Substitutions in an antibody Fv modelled against a DUF4296 domain-containing protein from Cytophagales

Target (residues unprefixed): MFRNHFQSRWWSLLVSGWLMAACTAPEDERPDKLVPTDQMADILTEVHLAEARVSRMALTSIDSSNIVYKRLENQIIKKYQLDTAVYRKSYIFYSSHPREMETIYQQVTKNLQNIISGKTPKKT

Starting Fv (heavy chain H:, light chain L:, each numbered sequentially): VH: QVQLVQSGAEVKKPGASVKVSCKASGYTILVRAIHWVRQAPGQRLEWMGWIIIGDGLTRYSQKFQDRVTITRDTSTTTAYMELSSLRSEDTAVYYCALGQGLIQSAIFAIWGQGTMVTVSS VL: DIVMTQSPDSLAVSLGERATINCKSSQSILLFFIGINQLAWYQQKPGQPPNLLIYWASTRASGVPDRFSGSGSGTDFTLTISSLQAEDVAVYYCHQGYFFYSTFGGGTKVEIK

Folding the sequences together gives this model.
């Protein structure tokens, strides 16, 4: 069962790729440098947290919200040592590849749920 | 696939309030924003605000912020838009729309069917 | 608010001819971090919700015919219908989704000449 399932999944992915190519958009725009899906999920988790933080601040102007968000964004860029061009191309690629983007956002959802529930390691 | 199903048409008098519902479903709905957009007859689309169903965070258009309240029920994945102190110019079709994952990048691929709200004396 | 200005307000085009709609934003709508223009185009027919045609200024939404294309950058954006069909009679809206707020253009009514 395990061996047949693994080989079937690998063969199914190849067959599915052909069927997807016949029914969906082409897959030939993968960038040379691509942020891996697990790192992409971590980065997008931080971006969602930054968006939520700005949204909670009840700021009096639209421009104030953008300024605060840009400060938080710069902190994310620094934390992950992001090449912004690589990140941009990766975001565009994943956004046009729904299966991979779904995998990324399943992890983002889990990350955010863990943070909301307080399941980060406690130091006390 | 995500669908947005809205409550039925409403007729209201000036000074009243209206509350429109938008029921959503989908795996990642908790992190995506439900937006509210209205359209008066023959007029442009007007964005009113958004809510994240998962945590209840909201933002409102400056035009509507004093009269609109957007809420949600997480257990039914339903968003609500309440507009108070209704005037005749609030007569419009009210739509909900589903944003992509990031709030900073609003793209509305999925819309509710619309709810006609008529305000007349 | 970011003001979105569409032109023309209405446009009459013969079947099979090109229709061009312009949209200008009052400021740049390029997301700094991602580097993507937050500009979408919608088609709306009477009694229906809007339908997404183009997002990120130039990316065609799934199922949208090849005759629809978007272009532009910064503050100046264009929707082109390369060969107008009868079913393309509608009102077209541009939309900025830049950061936490959205605004729509005034709309362009496209008719058969």
């Amino acid at each position: 069962m395990f061996r047949n399932h693994f080989q079937s999944r690998w063969w199914s992915l190849l067959v599915s790729g052909w069927l997807m190519a016949a029914c969906t958009a082409p897959e030939d725009e993968r960038p040379d440098k691509l942020v891996p899906t697990d790192q992409m999920a971590d980065i997008l988790t931080e971006v969602h947290l930054a968006e939520a933080r700005v949204s909670r601040m009840a700021l009096t102007s639209i421009d104030s919200s953008n300024i605060v968000y840009k400060r938080l964004e710069n902190q994310i860029i620094k934390k992950y040592q992001l090449d912004t061009a690589v990140y941009r191309k990766s975001y565009i690629f994943y956004s046009s590849h729904p299966r991979e983007m779904e995998t990324i956002y399943q992890q983002v959802t889990k990350n955010l749920q863990n943070i909301i529930s307080g399941k980060t390691p406690k130091k006390t | 696939q995500v669908q947005l199903v809205q409550s039925g048409a409403e007729v209201k008098k000036p000074g009243a309030s209206v509350k429109v519902s938008c029921k959503a479903s989908g795996y990642t709905i908790l992190v995506r924003a439900i937006h509210w957009v209205r359209q008066a007859p023959g007029q442009r689309l007007e964005w009113m605000g958004w809510i994240i169903i998962g945590d209840g965070l909201t933002r409102y258009s400056q035009k509507f912020q004093d009269r609109v309240t957007i809420t949600r029920d997480t257990s039914t994945t339903t968003a609500y838009m309440e507009l108070s102190s209704l005037r005749s110019e609030d007569t419009a079709v009210y739509y909900c729309a589903l944003g992509q994952g990031l709030i900073q990048s609003a793209i509305f691929a999925i819309w509710g069917q619309g709810t006609m709200v008529t305000v007349s004396s | 608010d970011i003001v979105m200005t569409q032109s023309p307000d209405s446009l009459a085009v013969s079947l099979g001819e090109r229709a061009t709609i312009n949209c200008k934003s009052s400021q740049s709508i390029l997301l700094f971090f991602i580097g993507i223009n937050q500009l979408a185009w919608y088609q709306q027919k009477p009694g229906q919700p809007p339908n997404l045609l183009i997002y990120w200024a130039s990316t065609r939404a799934s199922g949208v015919p090849d005759r629809f294309s978007g272009s532009g950058s910064g503050t100046d954006f264009t929707l082109t219908i390369s060969s107008l069909q009868a079913e393309d009679v509608a009102v077209y809206y541009c939309h900025q989704g830049y950061f936490f707020y959205s605004t729509f253009g005034g709309g362009t009514k496209v008719e058969i000449k």

All structures and outcomes below come from a structural model and, though plausible, have not been checked by experiment.

Design 1. The substitutions are H:valine 31 to tyrosine and L:phenylalanine 32 to valine. H:Val31, in CDR-H1, packs against Tyr105 and Leu112, while L:Phe32, in CDR-L1, grazes Lys70, Glu73 and Asn74. Predicted affinity rises, making this the best design so far. H:Tyr31 lies along Thr109, Leu112, Gln113 and Ile116, H:Tyr27 gains a hydrogen bond to Gln113, and L:Val32 only brushes Glu73. Wider coverage of the Thr109–Ile116 helix may explain the gain.

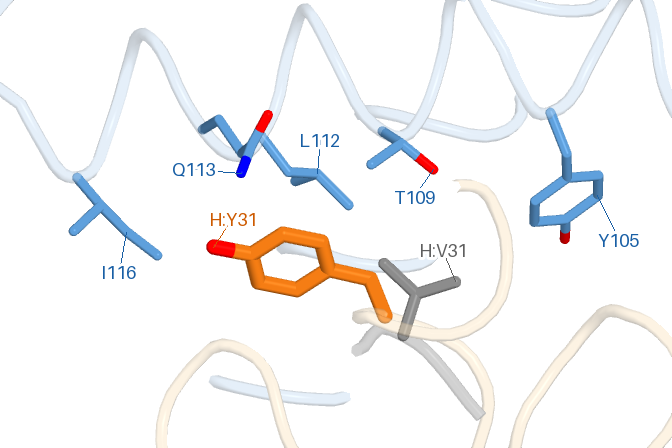
H:Val31 (old, gray) to tyrosine (new, orange), with target residues Tyr105, Thr109, Leu112, Gln113 and Ile116 (blue). Each close-up shows one of several predicted models, with close polar atoms joined by dashes; the text follows the consensus of the predictions, so the two can differ.

Design 2. In CDR-H3, H:glycine 101 to asparagine accompanies H:leucine 102 to phenylalanine. The glycine lightly touches His48, Tyr91 and Tyr105, and the leucine nestles against Val47, His48, Glu51 and Tyr91. Predicted affinity falls sharply, and both are discarded. The model finds no reliable placement for the Fv, possibly because the larger side chains crowd this site.

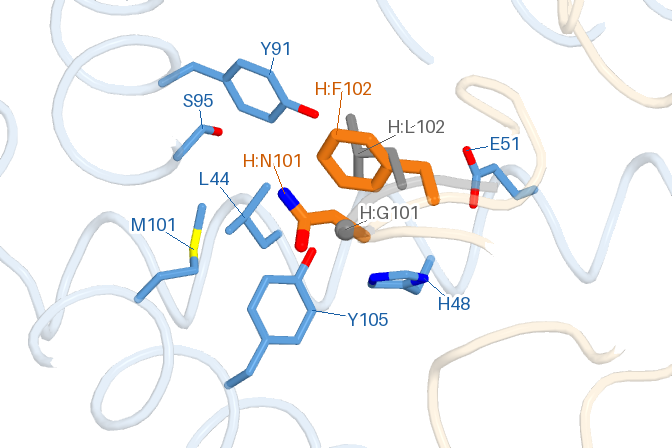
H:Gly101 to asparagine and H:Leu102 to phenylalanine, with His48, Glu51, Tyr91 and Tyr105.

Design 3. H:glycine 54 to tryptophan, in CDR-H2, is paired with H:glycine 101 to leucine. The first glycine skims Ile116, and the second His48, Tyr91 and Tyr105. The result is a large fall in predicted affinity, so design 1 stands. H:Trp54 meets Ile116 and H:Leu101 meets Tyr105, but the Fv shifts and H:Tyr27 loses Thr109 and Gln113. The added bulk probably displaces CDR-H1.

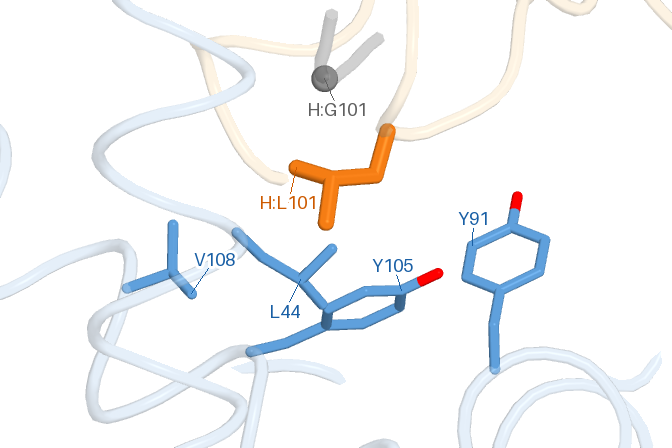
H:Gly101 to leucine, with Leu44, Tyr91, Tyr105 and Val108.

Design 4. This design combines H:tyrosine 27 to glutamine with H:tryptophan 50 to serine. H:Tyr27 rests on Thr109 and hydrogen-bonds to Gln113, whereas H:Trp50, in CDR-H2, just reaches Ser55. Predicted affinity falls steeply, and neither is kept. No dependable binding geometry emerges, so contacts cannot show which aromatic ring matters more.

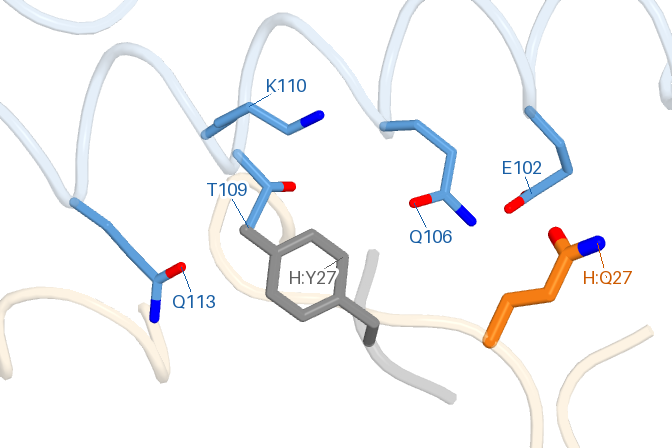
H:Tyr27 to glutamine, overlaid on the earlier pose, with Thr109, Lys110 and Gln113.

Design 5. H:leucine 102 to serine removes the side chain lying against Val47, His48, Glu51 and Tyr91, and L:tyrosine 101 to leucine alters a CDR-L3 contact with Ile62. The pair is dropped after a large fall in predicted affinity. L:Leu101 still reaches Ile62, but H:Ser102 offers only a hydrogen bond to Glu51, probably a poor exchange for hydrophobic packing.

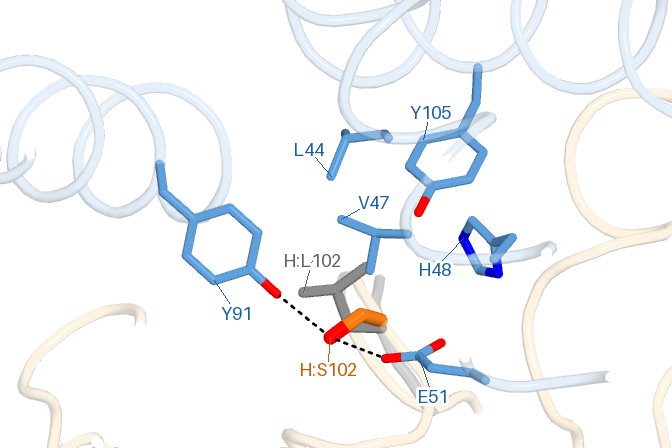
H:Leu102 to serine, with Val47, His48, Glu51 and Tyr91.

Design 6. The substitutions are H:aspartate 55 to glutamate, L:valine 32 to phenylalanine and L:tyrosine 98 to arginine. H:Asp55, in CDR-H2, forms a salt bridge with Arg56; L:Val32 brushes Glu73, and L:Tyr98, in CDR-L3, brushes Asn66. Predicted affinity rises, and this becomes the best design so far. The longer H:Glu55 keeps the salt bridge and also reaches Ile116. The restored L:Phe32 grazes Lys70, and L:Arg98 grazes Ile62 and Asn66. These modest changes do not single out a cause.

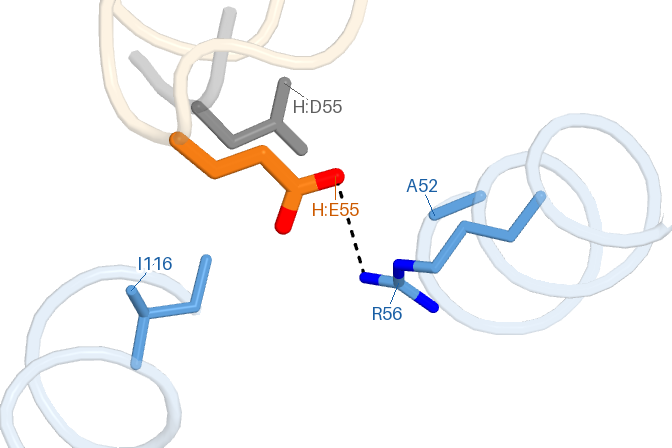
H:Asp55 to glutamate, with Ala52, Arg56 and Ile116.

Design 7. H:glycine 101 to asparagine, beside His48, Tyr91 and Tyr105, comes with H:isoleucine 103 to threonine. H:Ile103 packs against Glu51 and hydrogen-bonds to it through the backbone. Predicted affinity falls far below that of design 6, which is retained. H:Thr103 adds a hydrogen bond to Glu51 and H:Asn101 presses on His48, yet the Fv moves and H:Arg32 loses its salt bridge with Glu102. Crowding at H:101 is a plausible cause.

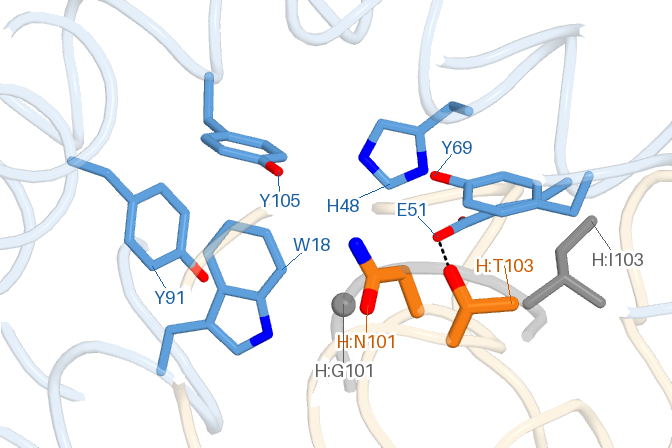
H:Gly101 to asparagine and H:Ile103 to threonine, with His48, Glu51, Tyr91 and Tyr105.

Design 8. H:tyrosine 31 to valine shortens the residue spanning Thr109, Leu112, Gln113 and Ile116, while L:isoleucine 29 to valine changes one with no lasting target contact. Predicted affinity falls, and both are set aside. H:Val31 returns to Tyr105 and Leu112, and H:Tyr27 loses Thr109 and its hydrogen bond to the Lys110 backbone. Leaving Gln113 and Ile116 less covered probably contributes.

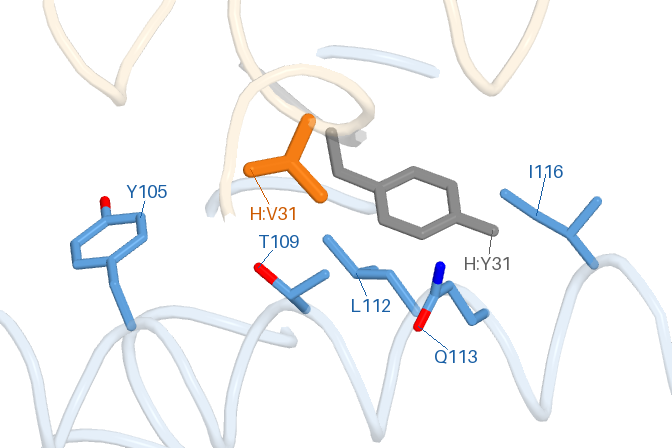
H:Tyr31 to valine, with Tyr105, Thr109, Leu112, Gln113 and Ile116.

Design 9. H:glycine 101 to leucine, near His48, Tyr91 and Tyr105, is joined by L:phenylalanine 33 to isoleucine. L:Phe33, in CDR-L1, lies against Glu73 and Tyr87 and makes a backbone hydrogen bond to Arg88. A fall in predicted affinity leaves design 6 in place. L:Ile33 keeps that packing, adds Ile77 and moves its backbone bond to Glu73. H:Leu101 meets Tyr105, and the Fv again shifts at the expense of H:Tyr27, suggesting too little room for leucine.

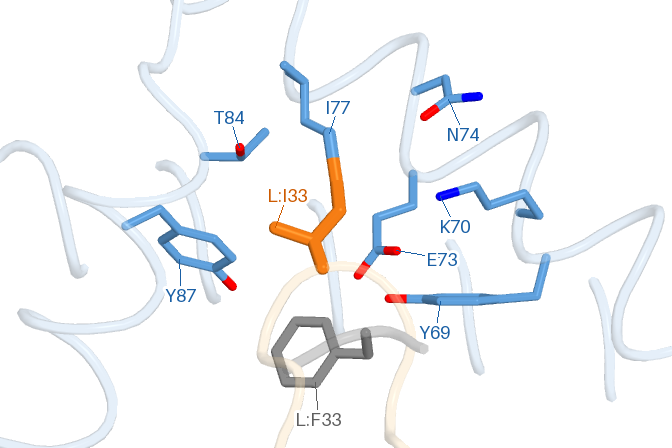
L:Phe33 to isoleucine, with Glu73, Ile77 and Tyr87.

Design 10. H:tyrosine 31 to arginine replaces the ring along the Thr109–Ile116 helix, and L:phenylalanine 33 to valine replaces the ring against Glu73 and Tyr87. Predicted affinity falls sharply, and neither carries forward. H:Arg31 retains only Leu112, and H:Tyr27 loses its hold on the helix. L:Val33 touches Glu73, Ile77 and Thr84 but loses Tyr87 and Arg88. A charged side chain probably suits the largely nonpolar patch around Leu112 poorly.

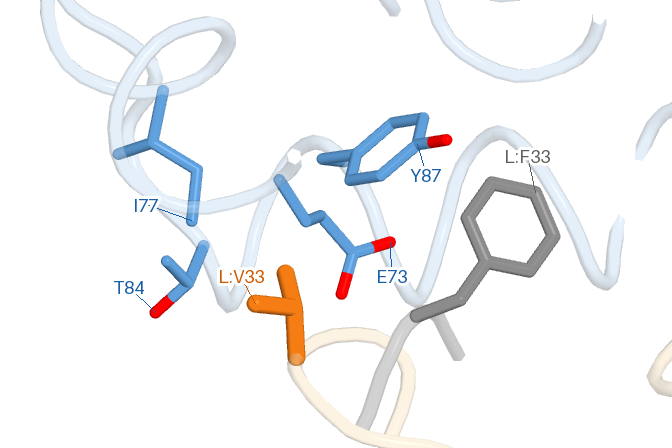
L:Phe33 to valine, with the old binder overlaid on the new pose, near Glu73, Ile77, Thr84 and Tyr87.

Design 11. H:tyrosine 31 to aspartate, on the same helix, is combined with L:phenylalanine 100 to alanine. L:Phe100, in CDR-L3, covers Glu51, Val54 and Ser65. The fall in predicted affinity is large, and the pair is rejected. The Fv docks differently, with H:Asp31 bonding to Lys70 and Arg88 and L:Ala100 grazing Tyr91. Removing both aromatic anchors likely undermines the original arrangement.

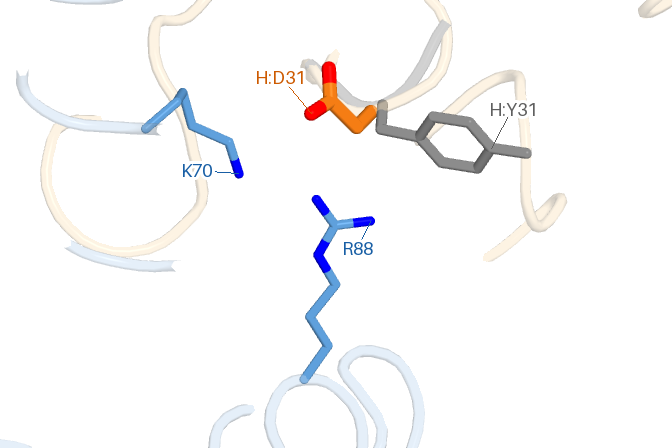
H:Tyr31 to aspartate, with the old binder overlaid on the new pose, near Lys70 and Arg88.

Design 12. H:tyrosine 31 to valine, facing the Thr109–Ile116 helix, accompanies H:isoleucine 103 to proline, at a residue whose backbone bonds to Glu51. Predicted affinity falls steeply, so design 6 remains the best design so far. The model cannot place the Fv with confidence. Proline lacks an amide hydrogen to donate to Glu51 and restricts the loop, making it the likelier cause.

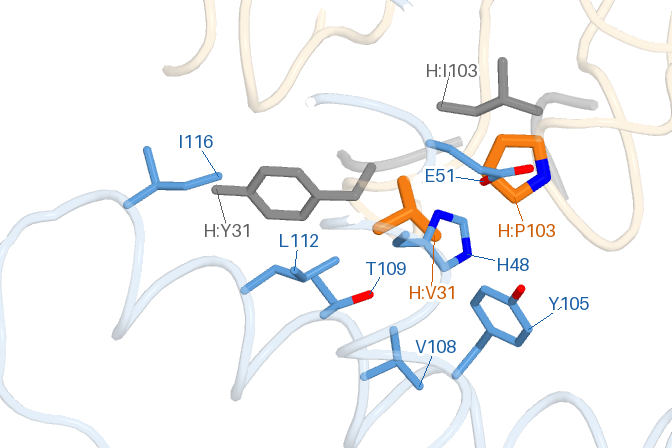
H:Tyr31 to valine and H:Ile103 to proline, overlaid on the earlier pose, with Glu51, Thr109 and Leu112.

Design 13. H:glycine 101 to leucine, beside His48, Tyr91 and Tyr105, is paired with H:glutamine 104 to leucine. H:Gln104 packs against and hydrogen-bonds to Glu51 and Tyr69. Both are discarded, as predicted affinity falls heavily. H:Leu104 keeps the backbone bond to Glu51 and touches Tyr69, but cannot form side-chain hydrogen bonds. This loss probably compounds the effect of H:Leu101, which meets Tyr105 while H:Tyr27 again loses contacts.

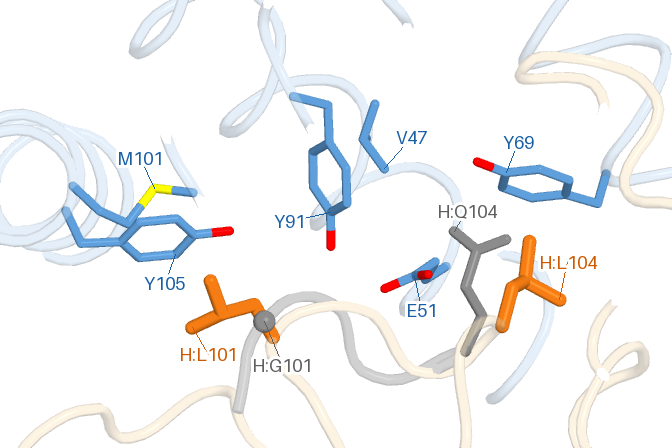
H:Gln104 and H:Gly101 to leucine, with Glu51, Tyr69, Tyr91 and Tyr105.

Design 14. The substitutions are H:tyrosine 27 to arginine and L:glycine 35 to serine. H:Tyr27 engages Thr109, Gln113 and the Lys110 backbone, while L:Gly35 skims Arg88. Predicted affinity is essentially unchanged, and design 6 is kept. H:Arg27 only brushes Thr109 and Gln113, and L:Ser35 still skims Arg88. H:Tyr27 thus seems replaceable, although a new hydrogen bond from L:Arg98 to Asn66 may compensate.

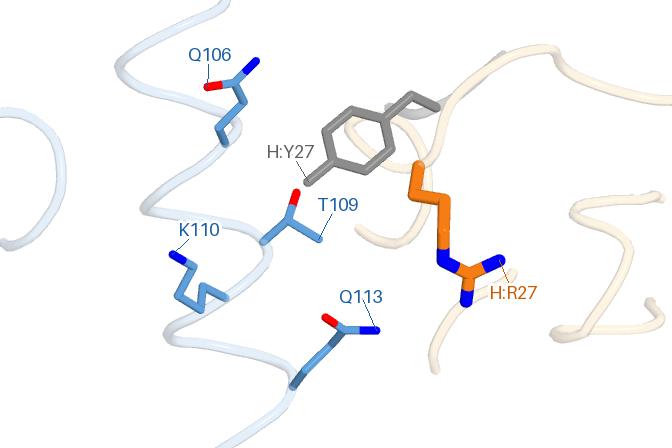
H:Tyr27 to arginine, with Thr109, Lys110 and Gln113.

Design 15. H:tryptophan 50 to glutamine changes the residue just reaching Ser55, and H:glutamine 104 to valine changes the partner of Glu51 and Tyr69. Predicted affinity falls sharply, and neither is adopted. The Fv shifts, H:Gln50 makes no lasting contact, and H:Val104 keeps the packing and backbone bond without the side-chain hydrogen bonds. Those bonds likely matter, and, considering design 4, H:Trp50 may support the neighboring loops.

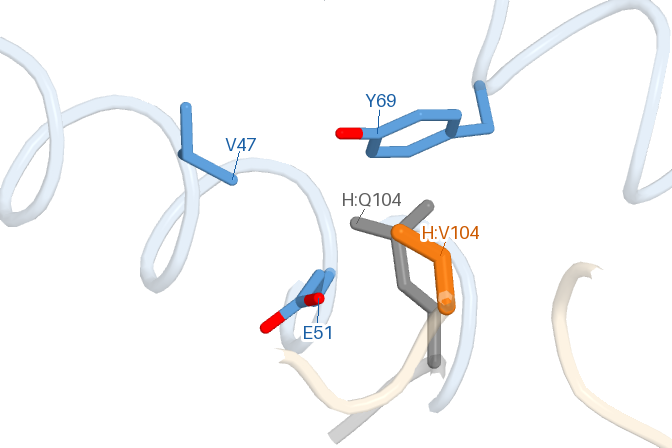
H:Gln104 to valine, with Val47, Glu51 and Tyr69.

Design 16. H:tyrosine 31 to valine is combined with H:glycine 54 to leucine. The tyrosine spans Thr109, Leu112, Gln113 and Ile116, and the glycine grazes Ile116. Predicted affinity rises, giving a new best design so far. As the Fv shifts, H:Val31 settles on Tyr105, Thr109 and Leu112, H:Leu54 covers Leu112, Gln113 and Ile116, and the H:Gly101 backbone bonds to His48. The contrast with design 8 suggests that leucine fills the surface the tyrosine vacates. Tryptophan in design 3 may have competed with H:Tyr31 for that space.

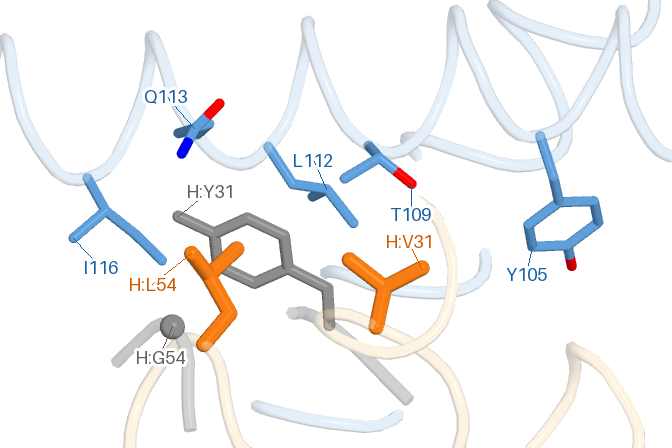
H:Tyr31 to valine and H:Gly54 to leucine, with Tyr105, Thr109, Leu112, Gln113 and Ile116.

Design 17. H:glutamate 55 to aspartate shortens the residue contacting Arg56 and Ile116, and L:isoleucine 34 to proline alters the CDR-L1 residue against Tyr87, Arg88 and Tyr91. Predicted affinity holds about level, and design 16 stays. H:Asp55 preserves both the salt bridge and the Ile116 contact, while L:Pro34 keeps both tyrosines, which probably explains the tolerance.

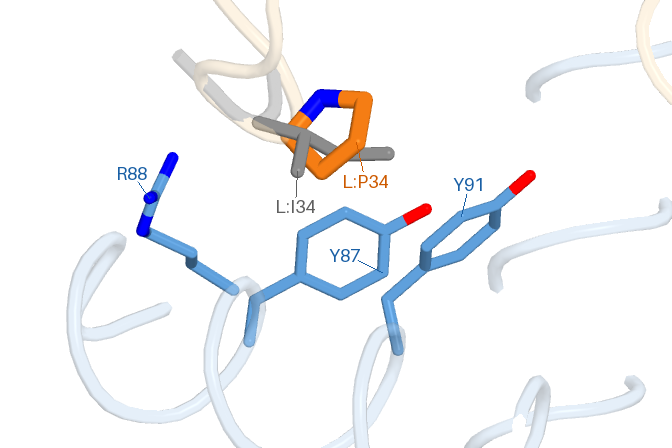
L:Ile34 to proline, with Tyr87, Arg88 and Tyr91.

Design 16 is the best overall, with predicted affinity far above that of the start and a confidently modelled interface. Its net substitutions are H:glycine 54 to leucine, H:aspartate 55 to glutamate and L:tyrosine 98 to arginine.

Final Fv: VH: QVQLVQSGAEVKKPGASVKVSCKASGYTILVRAIHWVRQAPGQRLEWMGWIIILEGLTRYSQKFQDRVTITRDTSTTTAYMELSSLRSEDTAVYYCALGQGLIQSAIFAIWGQGTMVTVSS VL: DIVMTQSPDSLAVSLGERATINCKSSQSILLFFIGINQLAWYQQKPGQPPNLLIYWASTRASGVPDRFSGSGSGTDFTLTISSLQAEDVAVYYCHQGRFFYSTFGGGTKVEIK

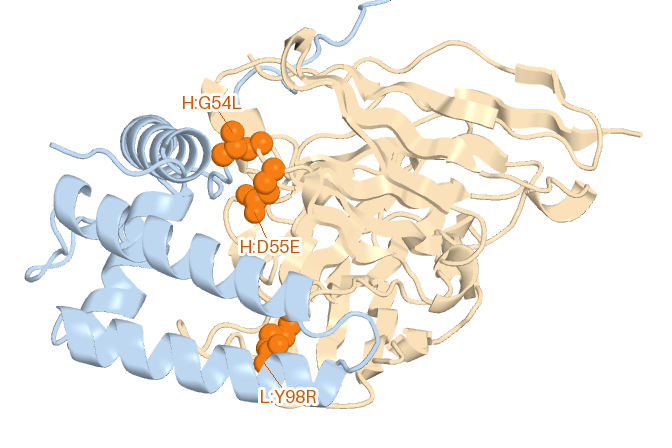
The final complex, with the target pale blue, the Fv pale orange and side chains differing from the start as orange spheres.

The predictions favor a close-fitting CDR-H3: glycine at H:101, leucine at H:102 against Val47 and Tyr91, and backbone hydrogen bonds from H:103 and H:104 to Glu51, reinforced by the H:Gln104 side chain. They also favor hydrophobic coverage of the Tyr105–Ile116 helix, best supplied here by H:Val31 with H:Leu54, and either acidic residue at H:55 facing Arg56. Aromatic rings are favored at H:50, at L:33 against Tyr87 and at L:100 against Val54, while H:27, L:34 and L:35 appear more permissive.

Substitutions always came in groups, so individual effects remain inferences. The predictions nonetheless argue against a side chain at H:101, serine or phenylalanine at H:102, proline at H:103, nonpolar residues at H:104, charge at H:31, and bulky rings at H:31 and H:54 together.